A binder for this site on the Bro-N domain-containing protein had to cover an extended, mostly helical surface on which nonpolar side chains lie among acidic, basic and neutral polar ones. The chemical problem was to bury the nonpolar groups without leaving their polar neighbours unpartnered. All structures and binding outcomes reported here were produced by a model, and none was measured.

Target sequence: MNTKLSFRDVHFNVVNRNCLVYLTSVEIAKALKYKNSDAVTQIYERNSDEFSSDMTETLNLKVSGNYEKTVRIFSLRGAHRVAMFARTPVAKEFRKWVLDILDKEVGNPQPRPEAPELLNDNDTRNLAHLVWSMANGFRFEKAWAQGIWYALRHATGVASPQHFEVNQISIITEECRRIYGITNTLTSAIFDVEKQVIRRLLRHK

The starting design was a 74-residue minibinder that engaged the target with two helices: GLSRRERRRLRNFDAMMGKFYEQVDAKQRVRDQMAHMLDKGSATDDDWAELDRAMAAHKRARAELTAAMDRAIQ

Here is the predicted structure of the unmutated complex.
Amino acid sequence: MNTKLSFRDVHFNVVNRNCLVYLTSVEIAKALKYKNSDAVTQIYERNSDEFSSDMTETLNLKVSGNYEKTVRIFSLRGAHRVAMFARTPVAKEFRKWVLDILDKEVGNPQPRPEAPELLNDNDTRNLAHLVWSMANGFRFEKAWAQGIWYALRHATGVASPQHFEVNQISIITEECRRIYGITNTLTSAIFDVEKQVIRRLLRHK
Amino acid sequence: GLSRRERRRLRNFDAMMGKFYEQVDAKQRVRDQMAHMLDKGSATDDDWAELDRAMAAHKRARAELTAAMDRAIQ
Repeated sequence: MNTKLSFRDVHFNVVNRNCLVYLTSVEIAKALKYKNSDAVTQIYERNSDEFSSDMTETLNLKVSGNYEKTVRIFSLRGAHRVAMFARTPVAKEFRKWVLDILDKEVGNPQPRPEAPELLNDNDTRNLAHLVWSMANGFRFEKAWAQGIWYALRHATGVASPQHFEVNQISIITEECRRIYGITNTLTSAIFDVEKQVIRRLLRHK
Repeated sequence: GLSRRERRRLRNFDAMMGKFYEQVDAKQRVRDQMAHMLDKGSATDDDWAELDRAMAAHKRARAELTAAMDRAIQ
């Protein structure tokens, strides 16, 4: 398979593994306009729990003679995930470009029309992170998280988050939006109070 | 397979998750600046300015996440 991918002025030397297209961490960093070529590896290391086995791996390349170079590579889904954490102005455009490529790949196979498609493991973990973050920092945070999961199961009619379907994303998002609105004011108030306490505790220098 | 509507909804969900991760990072920067000031036991004018910038950036990131959630519901 001979795949050529370009984003703006970056021409990727794609790596084909296990029927997936991979991009190197250095090429992604260049595409995202990072000055430091290891910026993407740092994003991965800080957020490694957000990456599944089909998103990234290391590859040992023989460079010259007995020398080997270890290179981290990311699938298209992995590159999209990295770009979710990127703060550069081009990150939004890069994410869209990756999704457009993935949409072309999905459009080639004949769909199986009968079985509803479940959320994949990665999207399920993203949802779990969203739920935990809405509960995090509150007193009784485990109970909050349990209540949020209960609300999502009731809104969708499923007994387990592993059974959420792709066609339920809108309902799930709507319930998350409602819950986030409830917790949003509290988070802001906590930071305001913490700032006031710090001002009273610390001396200006 | 995925219908065109299902693909659009997944793209919007992925975009929302991008804004969510930006909000998580902005929240952590507020916490990090507060911890820095408390660990020093003192605060300069620059420290207070940085805290205010981090809190403002967090407020903007939350507004962007809220907007992205509204789009993803469509």

Each variant was compared with the parent sequence, meaning the best design up to that point.

## Variant 1: L2Y

Binder L2, in the loop before helix 1, rested against target E117 and V166. Versus the parent sequence, L2Y was predicted to bind about equally well, and it was not retained. Tyrosine reached the same two residues, suggesting that its ring added little to what leucine supplied.

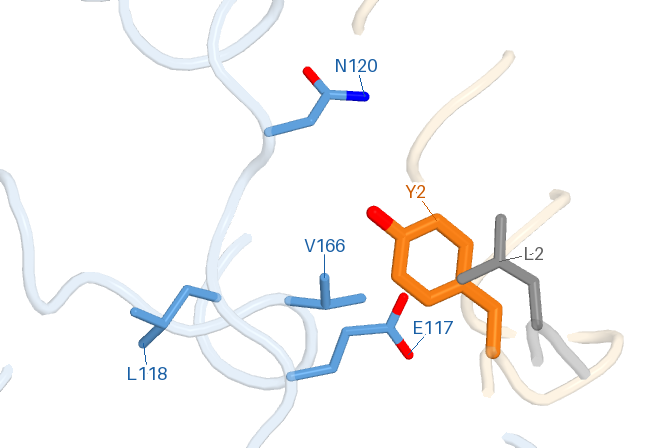
L2Y near target E117 and V166, with the old side chain in gray, the new one in orange and target residues in blue. Dashes in these pictures mark polar contacts in a single prediction; the text counts only contacts that most of the models share.

## Variant 2: D14V/D52Y

Binder D14 in helix 1 lay near the like-charged target D123, while D52 in helix 2 formed a salt bridge with target K195. On the target, D14V/D52Y was modelled as a probable wash and was set aside. V14 only grazed D123, and Y52 leaned on K195 and hydrogen-bonded to target R199. Relief of repulsion may have offset the lost salt bridge, or both replacements may have mattered little.

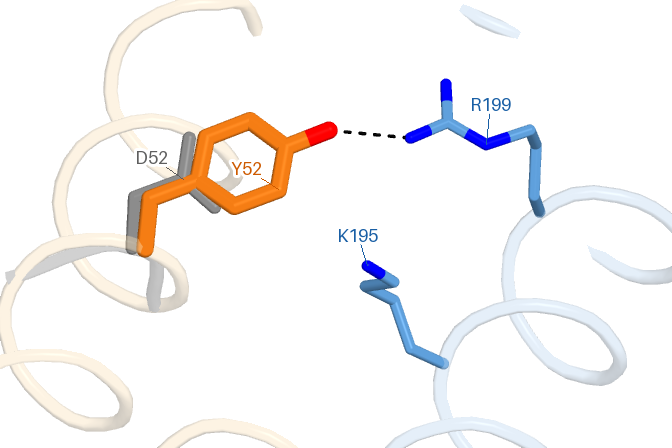
D52Y beside target K195 and R199.

## Variant 3: I73V

Near the end of helix 2, binder I73 contacted target T173, E174 and R177, and its backbone hydrogen-bonded to target S170. I73V amounted to a neutral replacement for predicted binding and was not kept. The shorter valine held only T173 and E174, implying that the other contacts here contributed little.

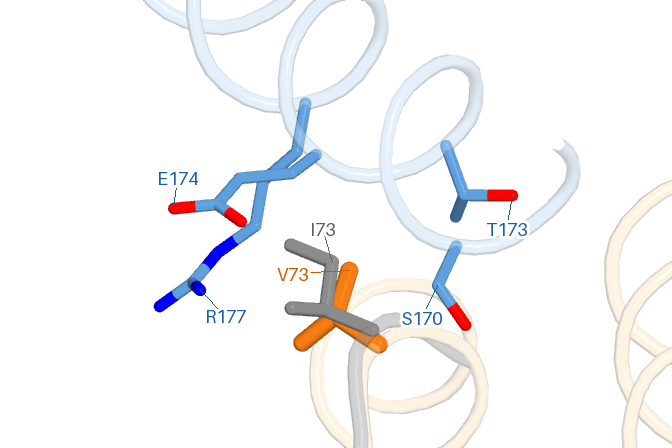
I73V with target S170, T173, E174 and R177.

## Variant 4: R29K

Binder R29 in helix 1 had no persistent partner on the target. Relative to the parent sequence, R29K made the computed interaction neither stronger nor weaker, and arginine stayed. Lysine also found no lasting contact, consistent with a charge-preserving change outside the interface.

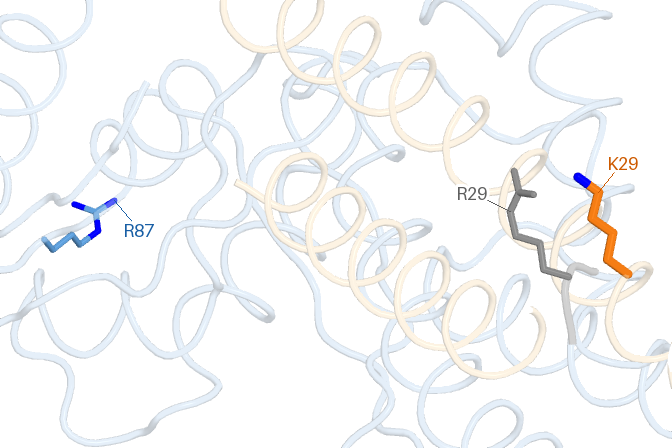
R29K shown with target R87.

## Variant 5: D45N

Binder D45 in helix 2 did not consistently touch the target. D45N was predicted to bind about as well as the parent sequence and was not adopted. Asparagine lay against target H204 and hydrogen-bonded to it, but an interaction with this loop may have been worth little more than the bonds to water it displaced.

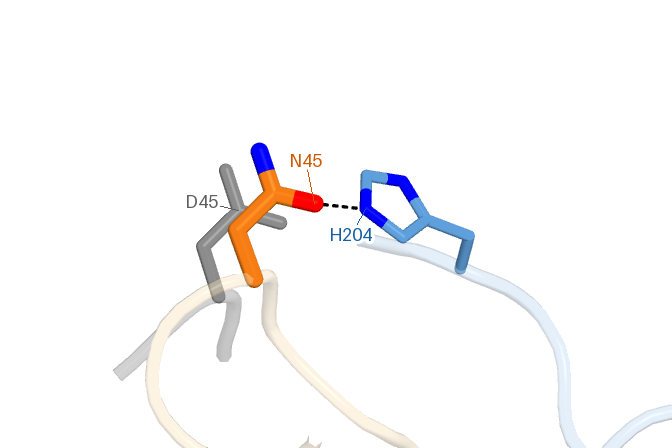
D45N beside target H204.

## Variant 6: I73A

I73A cut back to a methyl group the binder side chain that met target T173, E174 and R177. The modelled result was a probable wash, so isoleucine remained. Alanine lost R177 but kept the other two contacts and the backbone hydrogen bond to target S170. Together with I73V, this suggested that bulk here was dispensable.

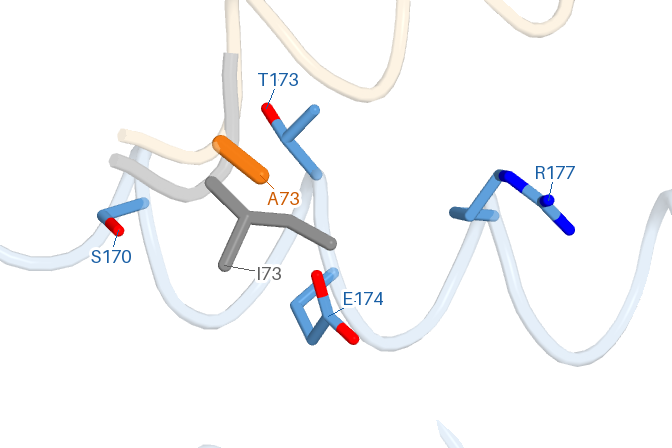
I73A among target S170, T173, E174 and R177.

## Variant 7: D52L

D52L removed the helix 2 carboxylate that paired with target K195. It was best regarded as neutral for predicted binding and was not carried forward. Leucine scarcely reached K195, and binder W48 and L51 also lost contact with that lysine. As with variant 2, the salt bridge appeared expendable, perhaps because water competes well for such charges.

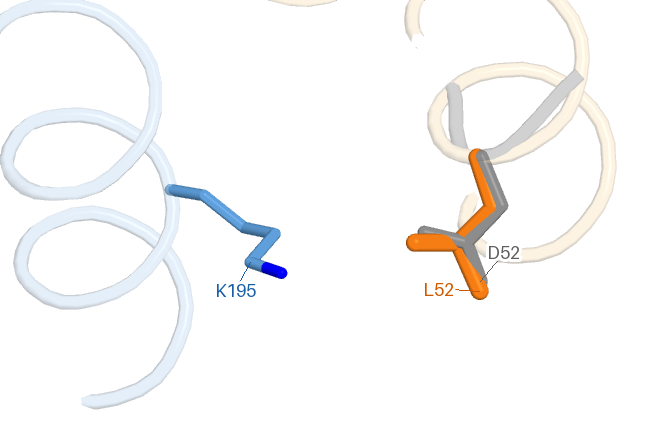
D52L next to target K195.

## Variant 8: D14R

D14R reversed the charge of the helix 1 aspartate that faced target D123. Relative to the parent sequence, it made the predicted interaction stronger, and this variant became the new parent. R14 formed a salt bridge with D123, although binder L10 lost contact with target V166. Turning repulsion into attraction was the likely cause. The uncharged V14 had brought no gain, hinting that the positive charge itself mattered, though valine was tested only alongside D52Y.

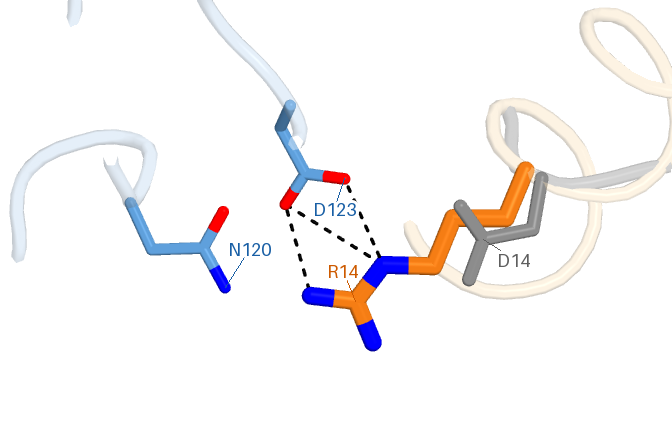
D14R with target N120 and D123.

## Variant 9: L2F/L10Y

Binder L2 touched target E117 and V166, and L10 in helix 1 sat against target I169. Versus the parent sequence, L2F/L10Y was predicted to bind worse, and both leucines were retained. F2 made no stable contact, whereas Y10 kept I169 and hydrogen-bonded to target D123. The lost loop contacts could have been responsible, as could a bulky tyrosine crowding the partner of binder R14, but neither replacement was tested alone.

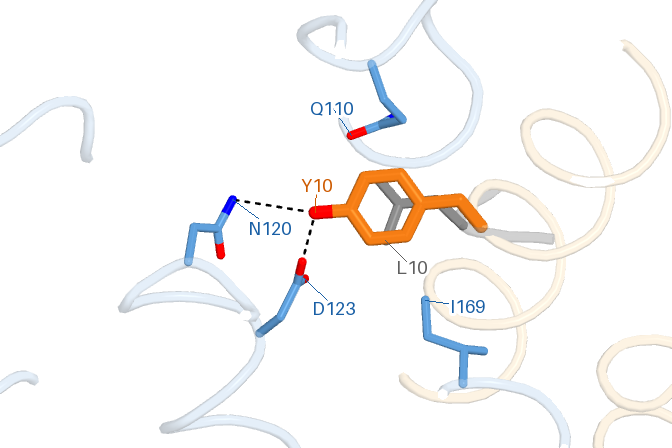
L10Y near target Q110, N120, D123 and I169.

## Variant 10: F13Y

Binder F13 in helix 1 placed its ring against target I169. F13Y was computed to be a probable wash and was not kept. Tyrosine preserved that contact and added a hydrogen bond to the backbone of target D123. The cost of stripping water from the hydroxyl may have cancelled the benefit.

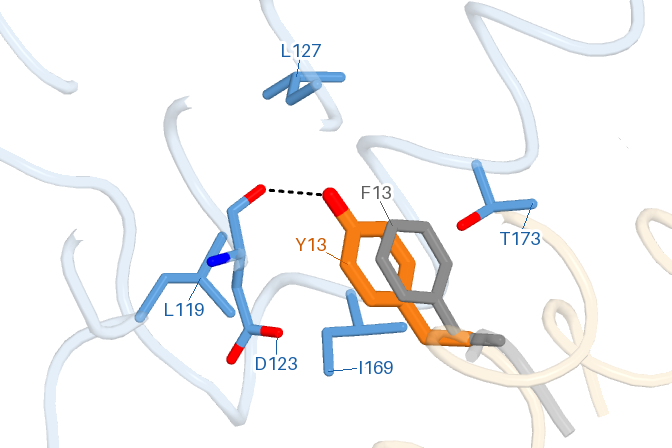
F13Y among target L119, D123, L127 and I169.

## Variant 11: E6G

In the parent sequence, E6 of binder helix 1 formed a salt bridge with target R112 and touched target V166. E6G counted as neutral for predicted binding, and glutamate stayed. Glycine gave up the salt bridge and only brushed V166, suggesting that these peripheral interactions carried little weight.

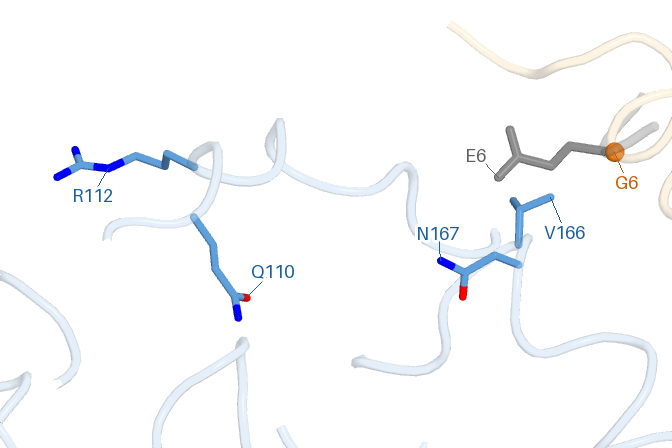
E6G with target R112 and V166.

## Variant 12: K27E/L65F

Binder K27 in helix 1 lay along target F191, and L65 in helix 2 met target Y180. K27E/L65F left the modelled interaction neither stronger nor weaker than that of the parent sequence and was dropped. E27 still contacted F191, probably because glutamate, like lysine, offers methylene groups to a ring. F65 kept Y180 and reached target L130, but binder M69 lost L130, so one contact may simply have displaced another.

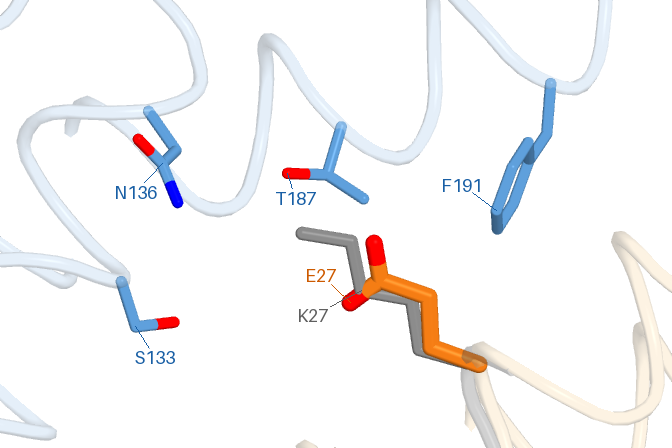
K27E near target S133, N136, T187 and F191.

## Variant 13: F20N

Binder F20 in helix 1 covered target H129, L130 and S133. Versus the parent sequence, F20N was predicted to bind better, and it was carried forward with D14R. Asparagine hydrogen-bonded to H129 and S133 while still touching L130. Nearby, binder M16 gained contact with target T173 and binder M17 with target L127 and L130, although binder Y21 lost a hydrogen bond to H129. A small amide probably suited this partly polar patch better than a phenyl ring and may have let the methionines settle closer.

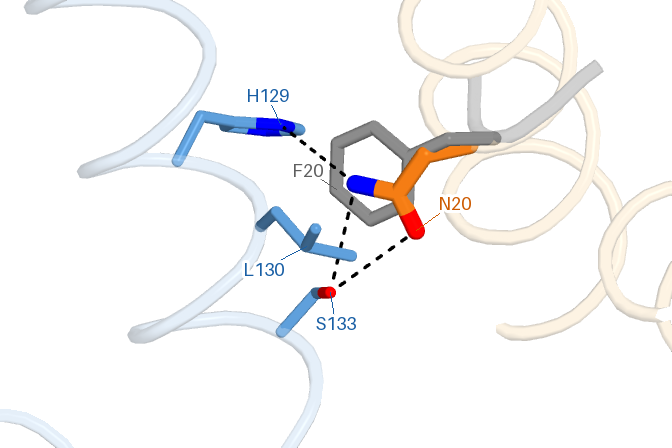
F20N facing target H129, L130 and S133.

## Variant 14: F13V/W48Y

Binder F13 contacted target I169, while W48 in helix 2 spanned target K195, I198 and R199. On the target, F13V/W48Y was predicted to be a probable wash and was not adopted. V13 still met I169, and Y48 held I198 and R199 but not K195. The smaller side chains apparently preserved enough of the nonpolar contact.

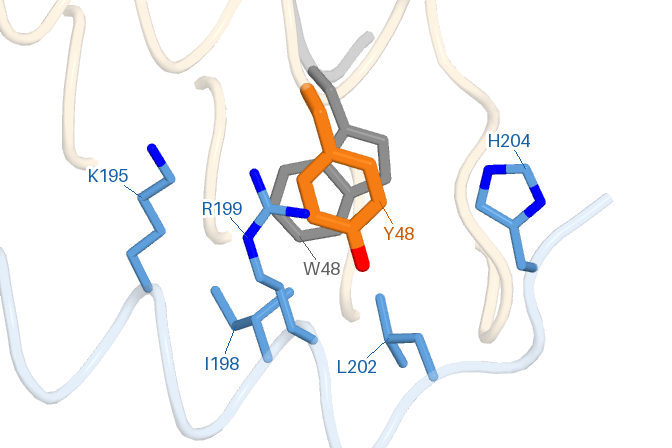
W48Y beside target K195, I198 and R199.

## Variant 15: R9L/R62S

Binder R9 in helix 1 only skimmed target I169 and S170. R62 in helix 2 lay across target Y180, N184 and S188, hydrogen-bonding to N184. R9L/R62S represented an upgrade to predicted binding, and both replacements were kept. L9 settled against I169 and S62 hydrogen-bonded to Y180 and N184, while binder N20 lost its bond to target H129. Leucine plausibly matched the nonpolar I169 better, and serine may have fitted its polar partners more compactly than a flexible arginine, but their contributions were not separated.

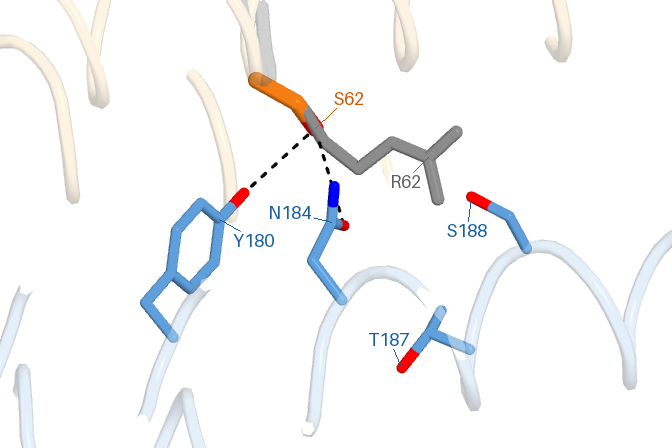
R62S with target Y180, N184, T187 and S188.

## The resulting design

The best design overall carried R9L/D14R/F20N/R62S. It was predicted to bind far better than the starting design, and its interface was modelled with confidence.

Final sequence: GLSRRERRLLRNFRAMMGKNYEQVDAKQRVRDQMAHMLDKGSATDDDWAELDRAMAAHKRASAELTAAMDRAIQ

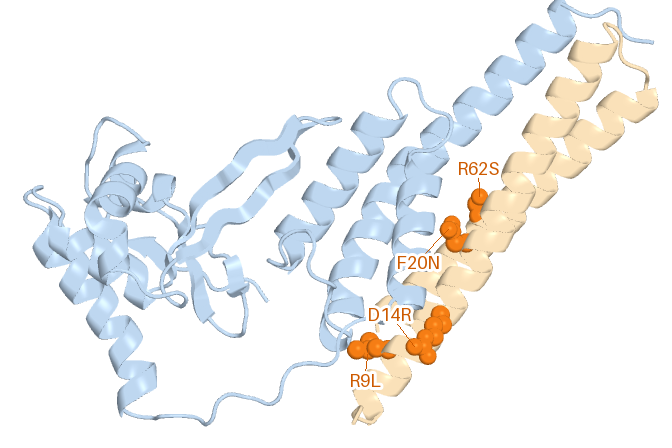
The whole final complex, with the target in pale blue, the binder in pale orange and side chains that differ from the start as orange spheres.

The predictions favored nonpolar side chains over the target's hydrophobic patches. Binder L9, L10 and F13 gathered around target I169, and binder M17 met target L127 and L130. Binder V30, M34 and M55 surrounded target F191, binder L38 and W48 covered target I198, and binder L65 and M69 lay against target Y180. Many of these positions were never varied, so their importance was inferred from contacts alone.

Between those patches, the predictions favored matched polar chemistry: a positive side chain at binder position 14 opposite target D123, and a small hydrogen-bonding one at position 20 beside target S133. Serine at position 62, facing target Y180 and N184, was favored in combination with leucine at position 9.

The features to avoid were an acid opposite target D123, a phenyl ring at binder position 20, and the pairing of F2 with Y10. Binder positions 6, 13, 29, 45, 52 and 73 tolerated the replacements tried without benefiting, so an added hydrogen bond or a lost salt bridge did not by itself signal a change in predicted binding.